A minibinder against a ribosomal subunit interface protein from Priestia

The surface our binder covers is a face of beta strands, with adjoining loops, on a ribosomal subunit interface protein from Priestia. It mixes aromatic and aliphatic side chains with charged ones. The binder is a helical protein of 84 residues, and it lays its first two helices across that face.

Here is the target: MKIQFRGHNFELPQTTRKYIISKVPVLEHLSQENVKVYISVMKFQCNFKLEVLLYGENQPRMNEESISKDLDSALSLINSRLENNFKRLKKSKAVEI

And here is the starting design: MSELARRTIETANEVADDLEADDPQAIEFEAKNIAEAIDLLSPEDGNRVLAILQRNLGGSPDEAARKYMAKVLQKVAEIRRAQQ

Folding the sequences together gives this model.
């Protein structure tokens, strides 16, 4: 798994990047996979907007975003949205069998 | 030019250093986020940021980085036109 971070109007030092990873635990499913993960953090007005794009050779594309007035809430929401994508993927594979 | 506009240029320049130069999904992602960052600026600062990024493109010695950033900036322009 290879993660690329982008901060728009918000600095992303290594401590903040590690914090972000810790708050999106769904990504641990991909730690052993050949997957590219792009994480954008944008601060604007009174809000944070997060966007995550991930894909790989054996990983269907997932693209989710979240907006909240604090970073922790935005991280929790985007993790939940990604979890829903993985659940749908599991159901689709089970039906095909 | 505002501090926010200067930071937007710095972030866009980081994209130019990305080694995934021909990945259309990466191009779309980066362009969308750059376009949204520009939308937070005044129209004057947004236009100046775009002009500076285009000028920097012509001055870069790294051909792969130039080609990648040219594709990203083309997509930024397409996104912004679609939003009018």

Every structure and every effect on binding here comes from computation, and none has been measured. Each trial edits the best design so far, which we call the parent, and is judged against it.

Trial 1. We begin with two edits in the binder's second helix, F to L at position 29 and A to N at position 37. The phenylalanine rests on the target's Y38, S40, E51 and L53, and the alanine lies against target H8. Applied to this binder, the pair is predicted to be severely detrimental to binding. The variant cannot be placed reliably on the target, so we have no new contacts to inspect. Losing a broad ring could be responsible, as could crowding the histidine, and this trial cannot separate the two.

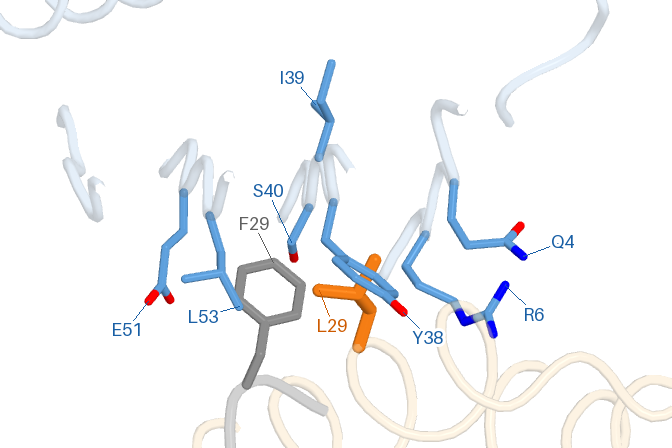
F to L at position 29, overlaid on the parent's pose near target Y38, S40, E51 and L53, with the old side chain gray, the new one orange and target residues blue. The close-ups each come from a single predicted structure, whose polar contacts are dashed; the text follows the consensus of the predictions, so the two can differ.

Trial 2. Next comes L to Q at position 4, early in the first helix, where the leucine touches N9 in a target loop. All told, the variant is predicted to bind about as well as the parent, which we keep. Glutamine meets the same asparagine, suggesting that this peripheral contact does not need a hydrophobic side chain.

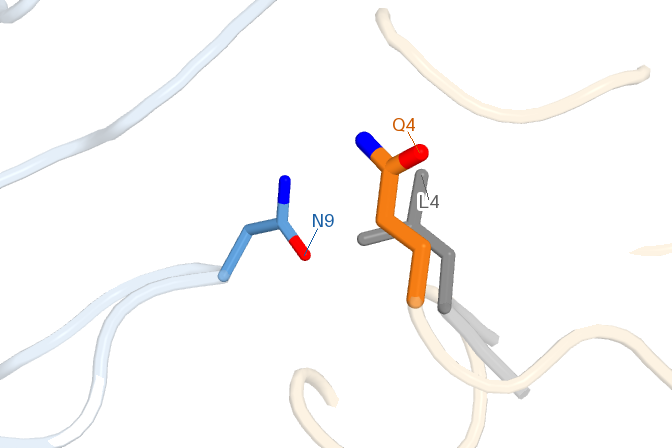
L to Q at position 4, beside target N9.

Trial 3. Now we have D to P at position 23, Q to A at position 25, F to V at position 29 and I to H at position 34. The aspartate, in a binder loop, forms a salt bridge with target K36 and a hydrogen bond with target Y55. The glutamine contacts target Y55 and R61, the phenylalanine covers the strands, and the isoleucine grazes target H8. Introduced together, these edits give a predicted affinity that is badly compromised. No dependable complex emerges. Several interactions are removed at once, so we cannot assign the blame, though position 29 is involved again.

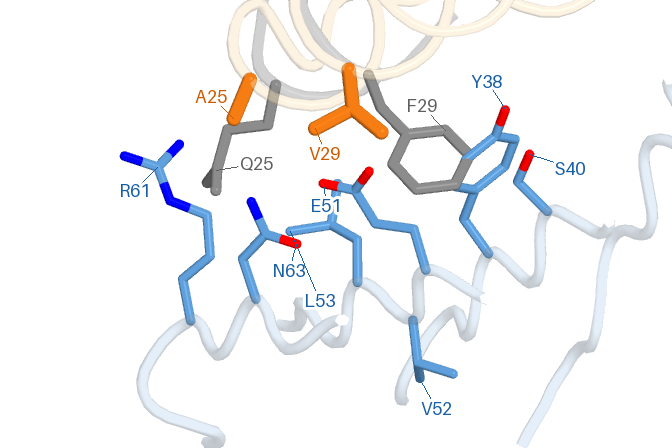
F to V at position 29 and Q to A at position 25, with target residues including Y38, E51, L53 and R61.

Trial 4. Here is a single edit, F to M at position 29, replacing the ring that spans target Y38, S40, E51 and L53. In the prediction, the variant looks like a far worse binder than the parent. Its placement on the target is again uncertain. Methionine is hydrophobic and fairly large, so greasiness alone seems insufficient, and the site probably wants a flat, rigid surface.

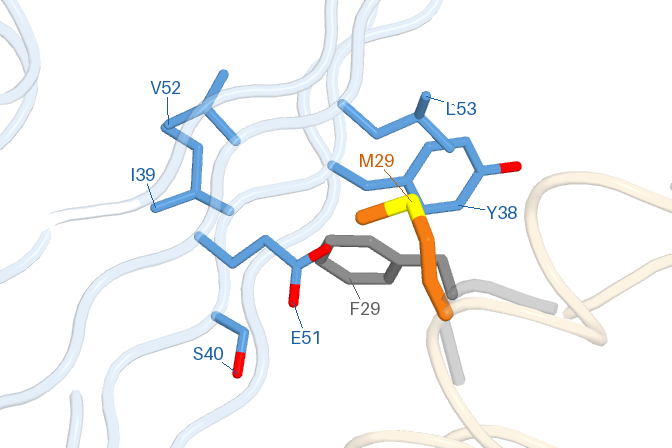
F to M at position 29, overlaid on the parent's pose among target Y38, S40, E51 and L53.

Trial 5. We take F to L at position 29 by itself, exchanging the same ring over the same strand residues. Relative to the parent, predicted binding deteriorates sharply, and no trustworthy arrangement is found. This edit is therefore enough to account for trial 1, leaving the effect of asparagine at binder position 37 unknown. Branched leucine apparently fills the site no better than flexible methionine.

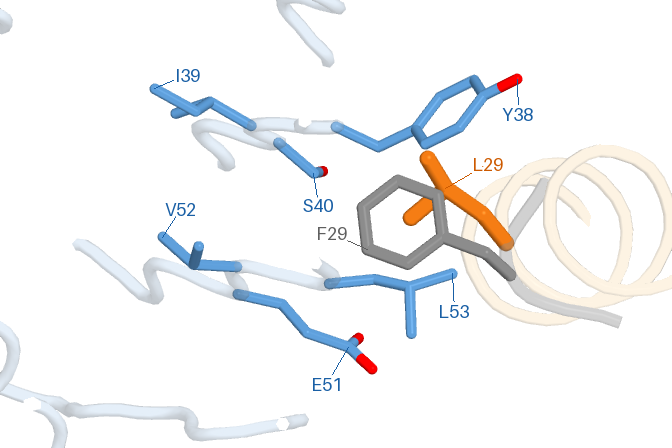
F to L at position 29, overlaid on the parent's pose, with target Y38, S40, E51 and L53 around it.

Trial 6. This trial combines L to Q at position 4, Q to E at position 25, K to R at position 32 and N to Q at position 33. The leucine touches target N9, and the glutamine target Y55 and R61. The lysine pairs with target E51 and E65, while the asparagine sits against target H8 and hydrogen bonds to target S40 and E51. Modelled in complex, the variant is seemingly a weaker binder. Binder E25 gains a salt bridge to target R61 and binder Q33 keeps the hydrogen bonds, but binder R32 pairs only with target E51. Losing the link to target E65 may contribute, although no edit is isolated here.

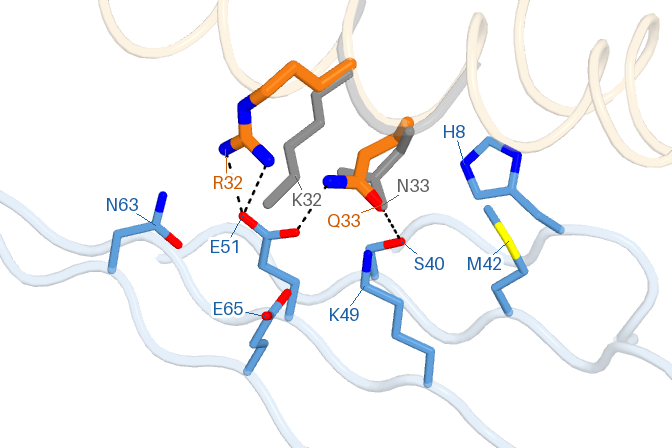
N to Q at position 33 and K to R at position 32, near target H8, S40, K49, E51 and E65.

Trial 7. The edits are R to A at position 7, E to P at position 14, D to E at position 18 and E to Y at position 30. The arginine pairs with target E11. Binder E14 brushes target R6, with which binder D18 and E30 both form salt bridges. Applied together, the edits are predicted to be detrimental to binding. Binder A7 now meets target N9, binder E18 turns to target Q4, and binder Y30 lies against target R6 and Y38. The original salt bridges are gone, which plausibly outweighs the new packing, and a proline may also distort the first helix.

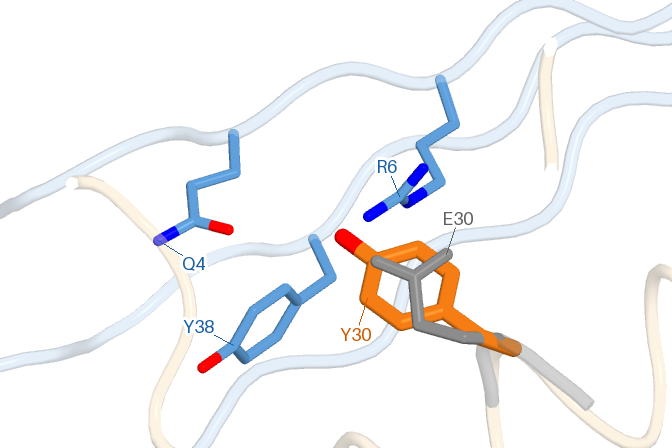
E to Y at position 30, with target Q4, R6 and Y38.

Trial 8. Now consider N to Q at position 33 with G to A at position 46. The asparagine contacts target H8, S40 and E51, whereas the glycine, in the third helix, has no lasting contact with the target. All told, this variant is predicted to bind more strongly, and it becomes the parent. The longer glutamine lies against all of those target residues and keeps a hydrogen bond to E51. It may fit more snugly, and alanine generally stabilizes a helix better than glycine. We cannot divide the credit, especially as the same glutamine appeared in the losing combination of trial 6.

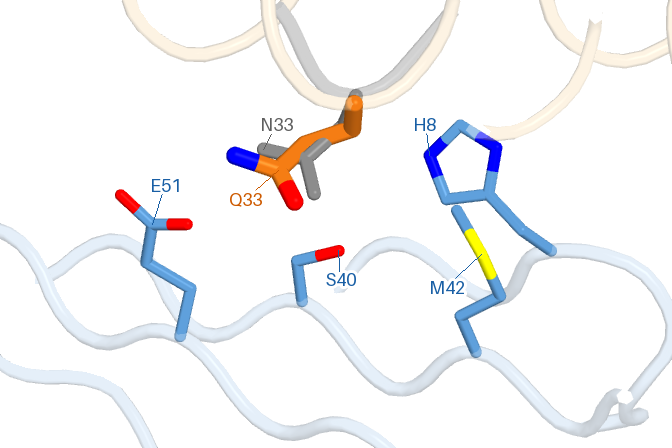
N to Q at position 33, among target H8, S40, M42 and E51.

Trial 9. We move to the fourth helix for Y to F at position 68, where the tyrosine makes no persistent contact with the target. Introduced into the binder, this edit gives a predicted affinity that is greatly improved, and we carry it forward. The phenylalanine does not engage the target either. Elsewhere, binder I34 settles against target H8, while binder T11 and E14 lose contacts. These shifts do not explain so large a gain. Perhaps removing the hydroxyl helps the binder's own helices fit together.

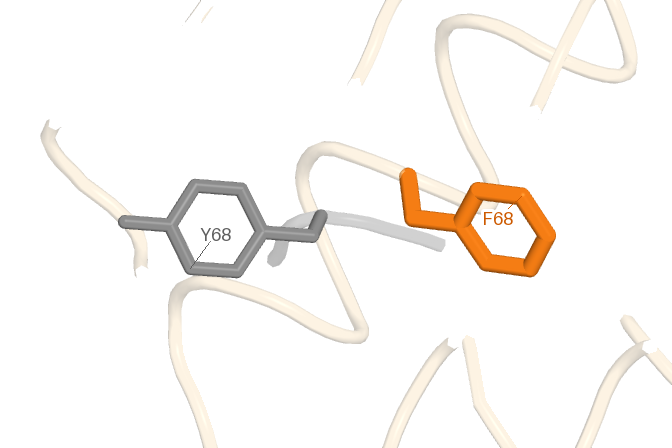
Y to F at position 68, with the earlier binder overlaid on the new pose and no target residue near enough to draw.

Trial 10. The edit is D to K at position 23, reversing the charge of the loop residue that pairs with target K36 and hydrogen bonds to target Y55. The variant looks, by computation, like a worse binder than the parent. The lysine only skims the tyrosine, and both polar interactions disappear. The likely lesson is that an acid suits this spot, where it can complement the target's lysine.

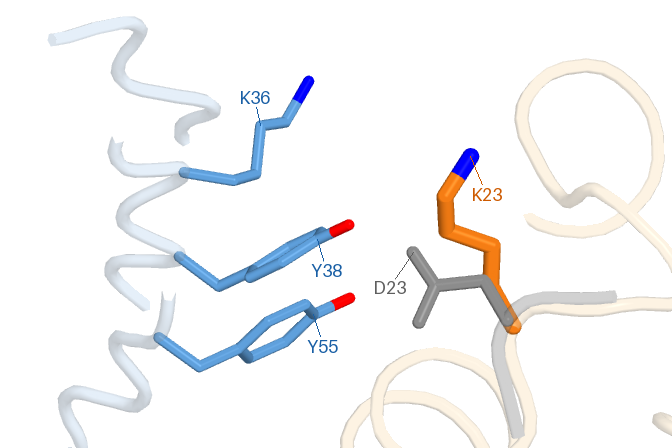
D to K at position 23, near target K36, Y38 and Y55.

Trial 11. Here we have L to Q at position 4, Q to Y at position 25, E to I at position 36 and L to Q at position 40. Binder L4 touches target N9, Q25 meets target Y55 and R61, and L40 rests on target M42 and F44. Binder E36 contacts target M42 and pairs with target K49, but also sits near the like charge of target E51. Relative to the parent, predicted binding improves, and all four edits are kept. Binder Y25 lies against target Y55 and R61, I36 against target M42 and K49, and Q40 against target F44 alone, while Q4 scarcely reaches target N9. A ring offers broad contact to tyrosine and arginine, and isoleucine trades a salt bridge for nonpolar contact and less repulsion. Either could help, but neither is tested alone.

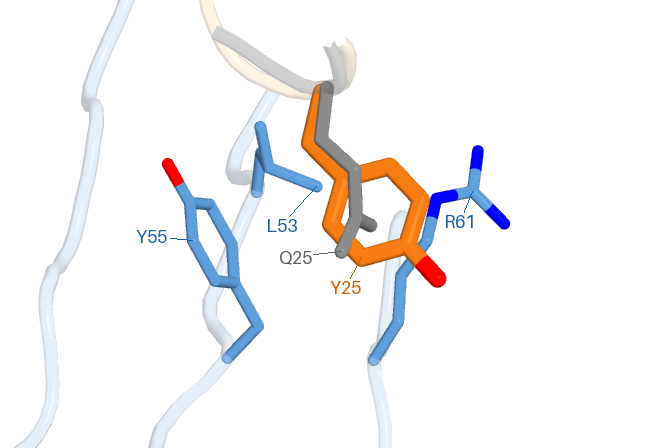
Q to Y at position 25, with target L53, Y55 and R61.

Trial 12. This time D to K at position 23 comes with F to W at position 29. The aspartate holds target K36 and Y55, and the phenylalanine now covers target Y38, S40, E51, V52 and L53. Modelled with the target, the variant is seemingly a much weaker binder. Tryptophan keeps those neighbors and adds hydrogen bonds to target E51 and N63, and the lysine finds target N58. However, the salt bridge to target K36 is lost, binder K32 lets go of target E65, and binder Y25 leaves target R61. The lysine was already unfavorable alone, and the bulkier ring may add to the damage by displacing its neighbors.

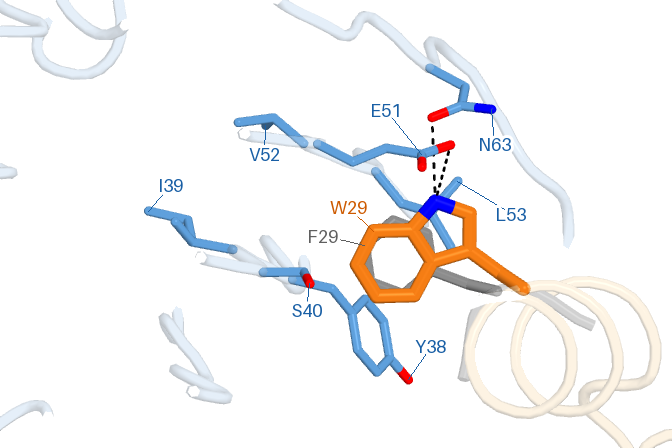
F to W at position 29, surrounded by target Y38, S40, E51, V52, L53 and N63.

Trial 13. We return to the first helix with Q to D at position 4, where the glutamine is only just in reach of target N9. Applied to this binder, the edit is predicted to be neutral, so the parent stays. Aspartate makes the same marginal contact. With leucine, glutamine and aspartate all tolerated, this position probably contributes little.

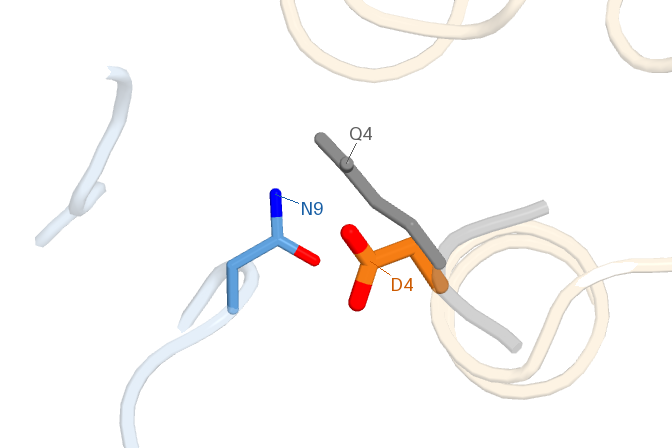
Q to D at position 4, next to target N9.

Trial 14. The edits are R to G at position 7, D to N at position 18, Y to S at position 25 and K to R at position 32. The arginine now has no regular target partner. The aspartate pairs with target R6, the tyrosine lies on target Y55 and R61, and the lysine bridges target E51 and E65. All told, the variant is expected to bind more weakly. Binder N18 loses the salt bridge, and binder S25 reaches only target Y55. Binder R32 keeps both acidic partners but approaches the positive charge of target K49. Any of these could cost something, as could a glycine within a helix.

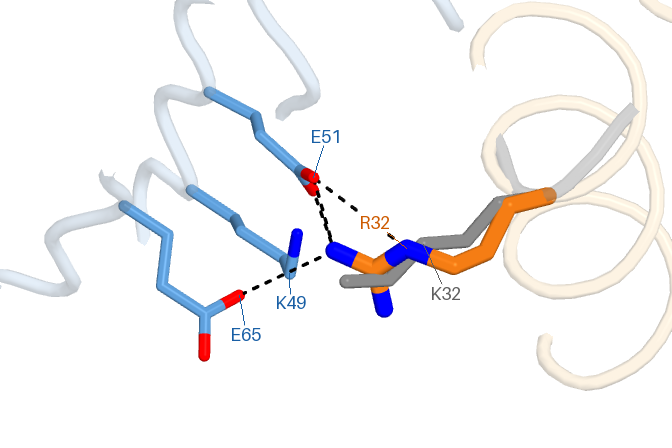
K to R at position 32, with target K49, E51 and E65.

Trial 15. Next are E to D at position 20 and I to L at position 36. The loop glutamate just brushes target K36, and the isoleucine sits against target M42 and K49. Introduced together, they give a predicted affinity that is essentially conserved, and neither is adopted. The shorter acid drops out of contact, while leucine keeps the isoleucine's partners. Either aliphatic shape seems to serve here.

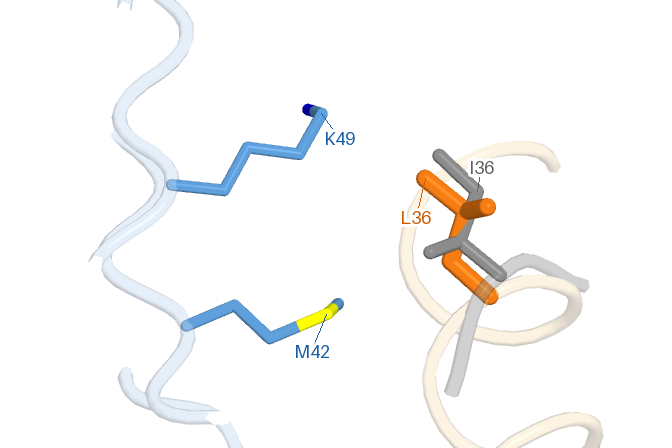
I to L at position 36, beside target M42 and K49.

Trial 16. We try E to Q at position 20, which lightly touches target K36, and Y to F at position 25, which contacts target Y55 and R61. In the prediction, the variant looks neither better nor worse, and the parent remains. The glutamine has no stable partner, and phenylalanine preserves the tyrosine's contacts. We can infer that the charge at binder position 20 and the hydroxyl at binder position 25 are both dispensable.

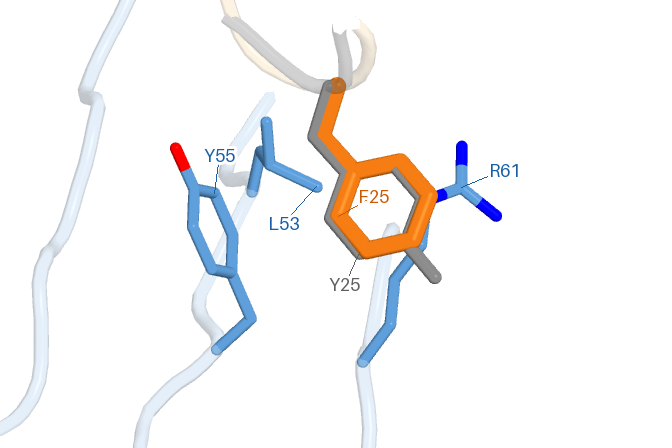
Y to F at position 25, near target L53, Y55 and R61.

Trial 17. Here the edits are Y to F at position 25, A to F at position 26, Q to F at position 33 and I to T at position 34. The tyrosine meets target Y55 and R61, the alanine target Y38, and the isoleucine target H8. The glutamine lies against target H8, S40 and E51, hydrogen bonding to target K49 and E51. Relative to the parent, predicted binding deteriorates drastically, with no credible placement of the binder. Phenylalanine at binder position 25 was just tolerated, so suspicion falls on the other edits. The added rings may crowd the interface, and one removes hydrogen bonds to charged target residues.

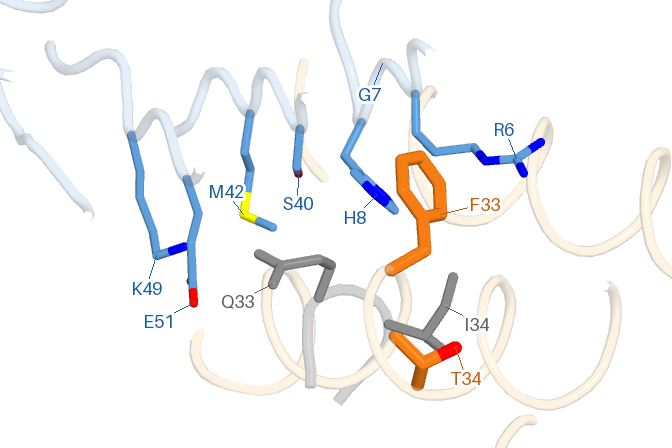
Q to F at position 33 and I to T at position 34, overlaid on the parent's pose near target H8, S40, K49 and E51.

The best design overall is the one from trial 11, which also inherits the edits of trials 8 and 9. It is predicted to bind far better than the starting design, with a confidently modelled interface.

Its sequence is: MSEQARRTIETANEVADDLEADDPYAIEFEAKQIAIAIDQLSPEDANRVLAILQRNLGGSPDEAARKFMAKVLQKVAEIRRAQQ

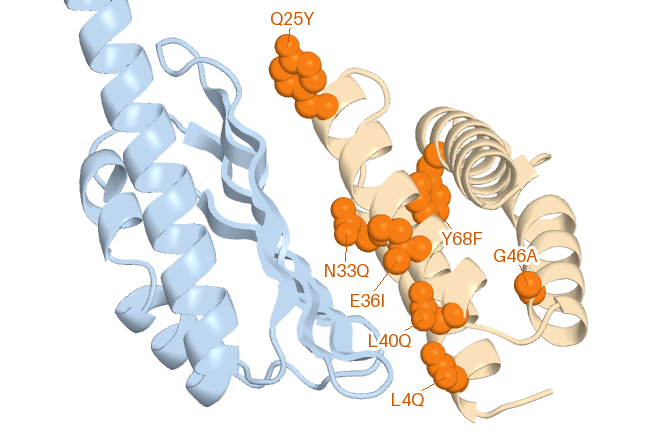
The whole final complex, with the target pale blue, the binder pale orange and the side chains that differ from the start shown as orange spheres.

So what does this target want? Above all, the predictions favor phenylalanine at binder position 29, over target Y38, S40, E51, V52 and L53. Around it they favor matched charges: aspartate at binder position 23 for target K36 and, on evidence from combined edits, acids at binder positions 18 and 30 for target R6 and lysine at binder position 32 for target E51 and E65.

The favored design also has an aromatic ring at binder position 25 against target Y55 and R61, a small residue at 26, a hydrogen-bonding glutamine at 33, and an aliphatic side chain at 36 beside target M42. Away from the interface, the predictions strongly prefer phenylalanine to tyrosine at binder position 68, while binder positions 4 and 20 appear permissive. They argue against replacing the central phenylalanine, putting a positive charge at binder position 23, stripping the acids around target R6, or crowding more large rings into the middle of the second helix.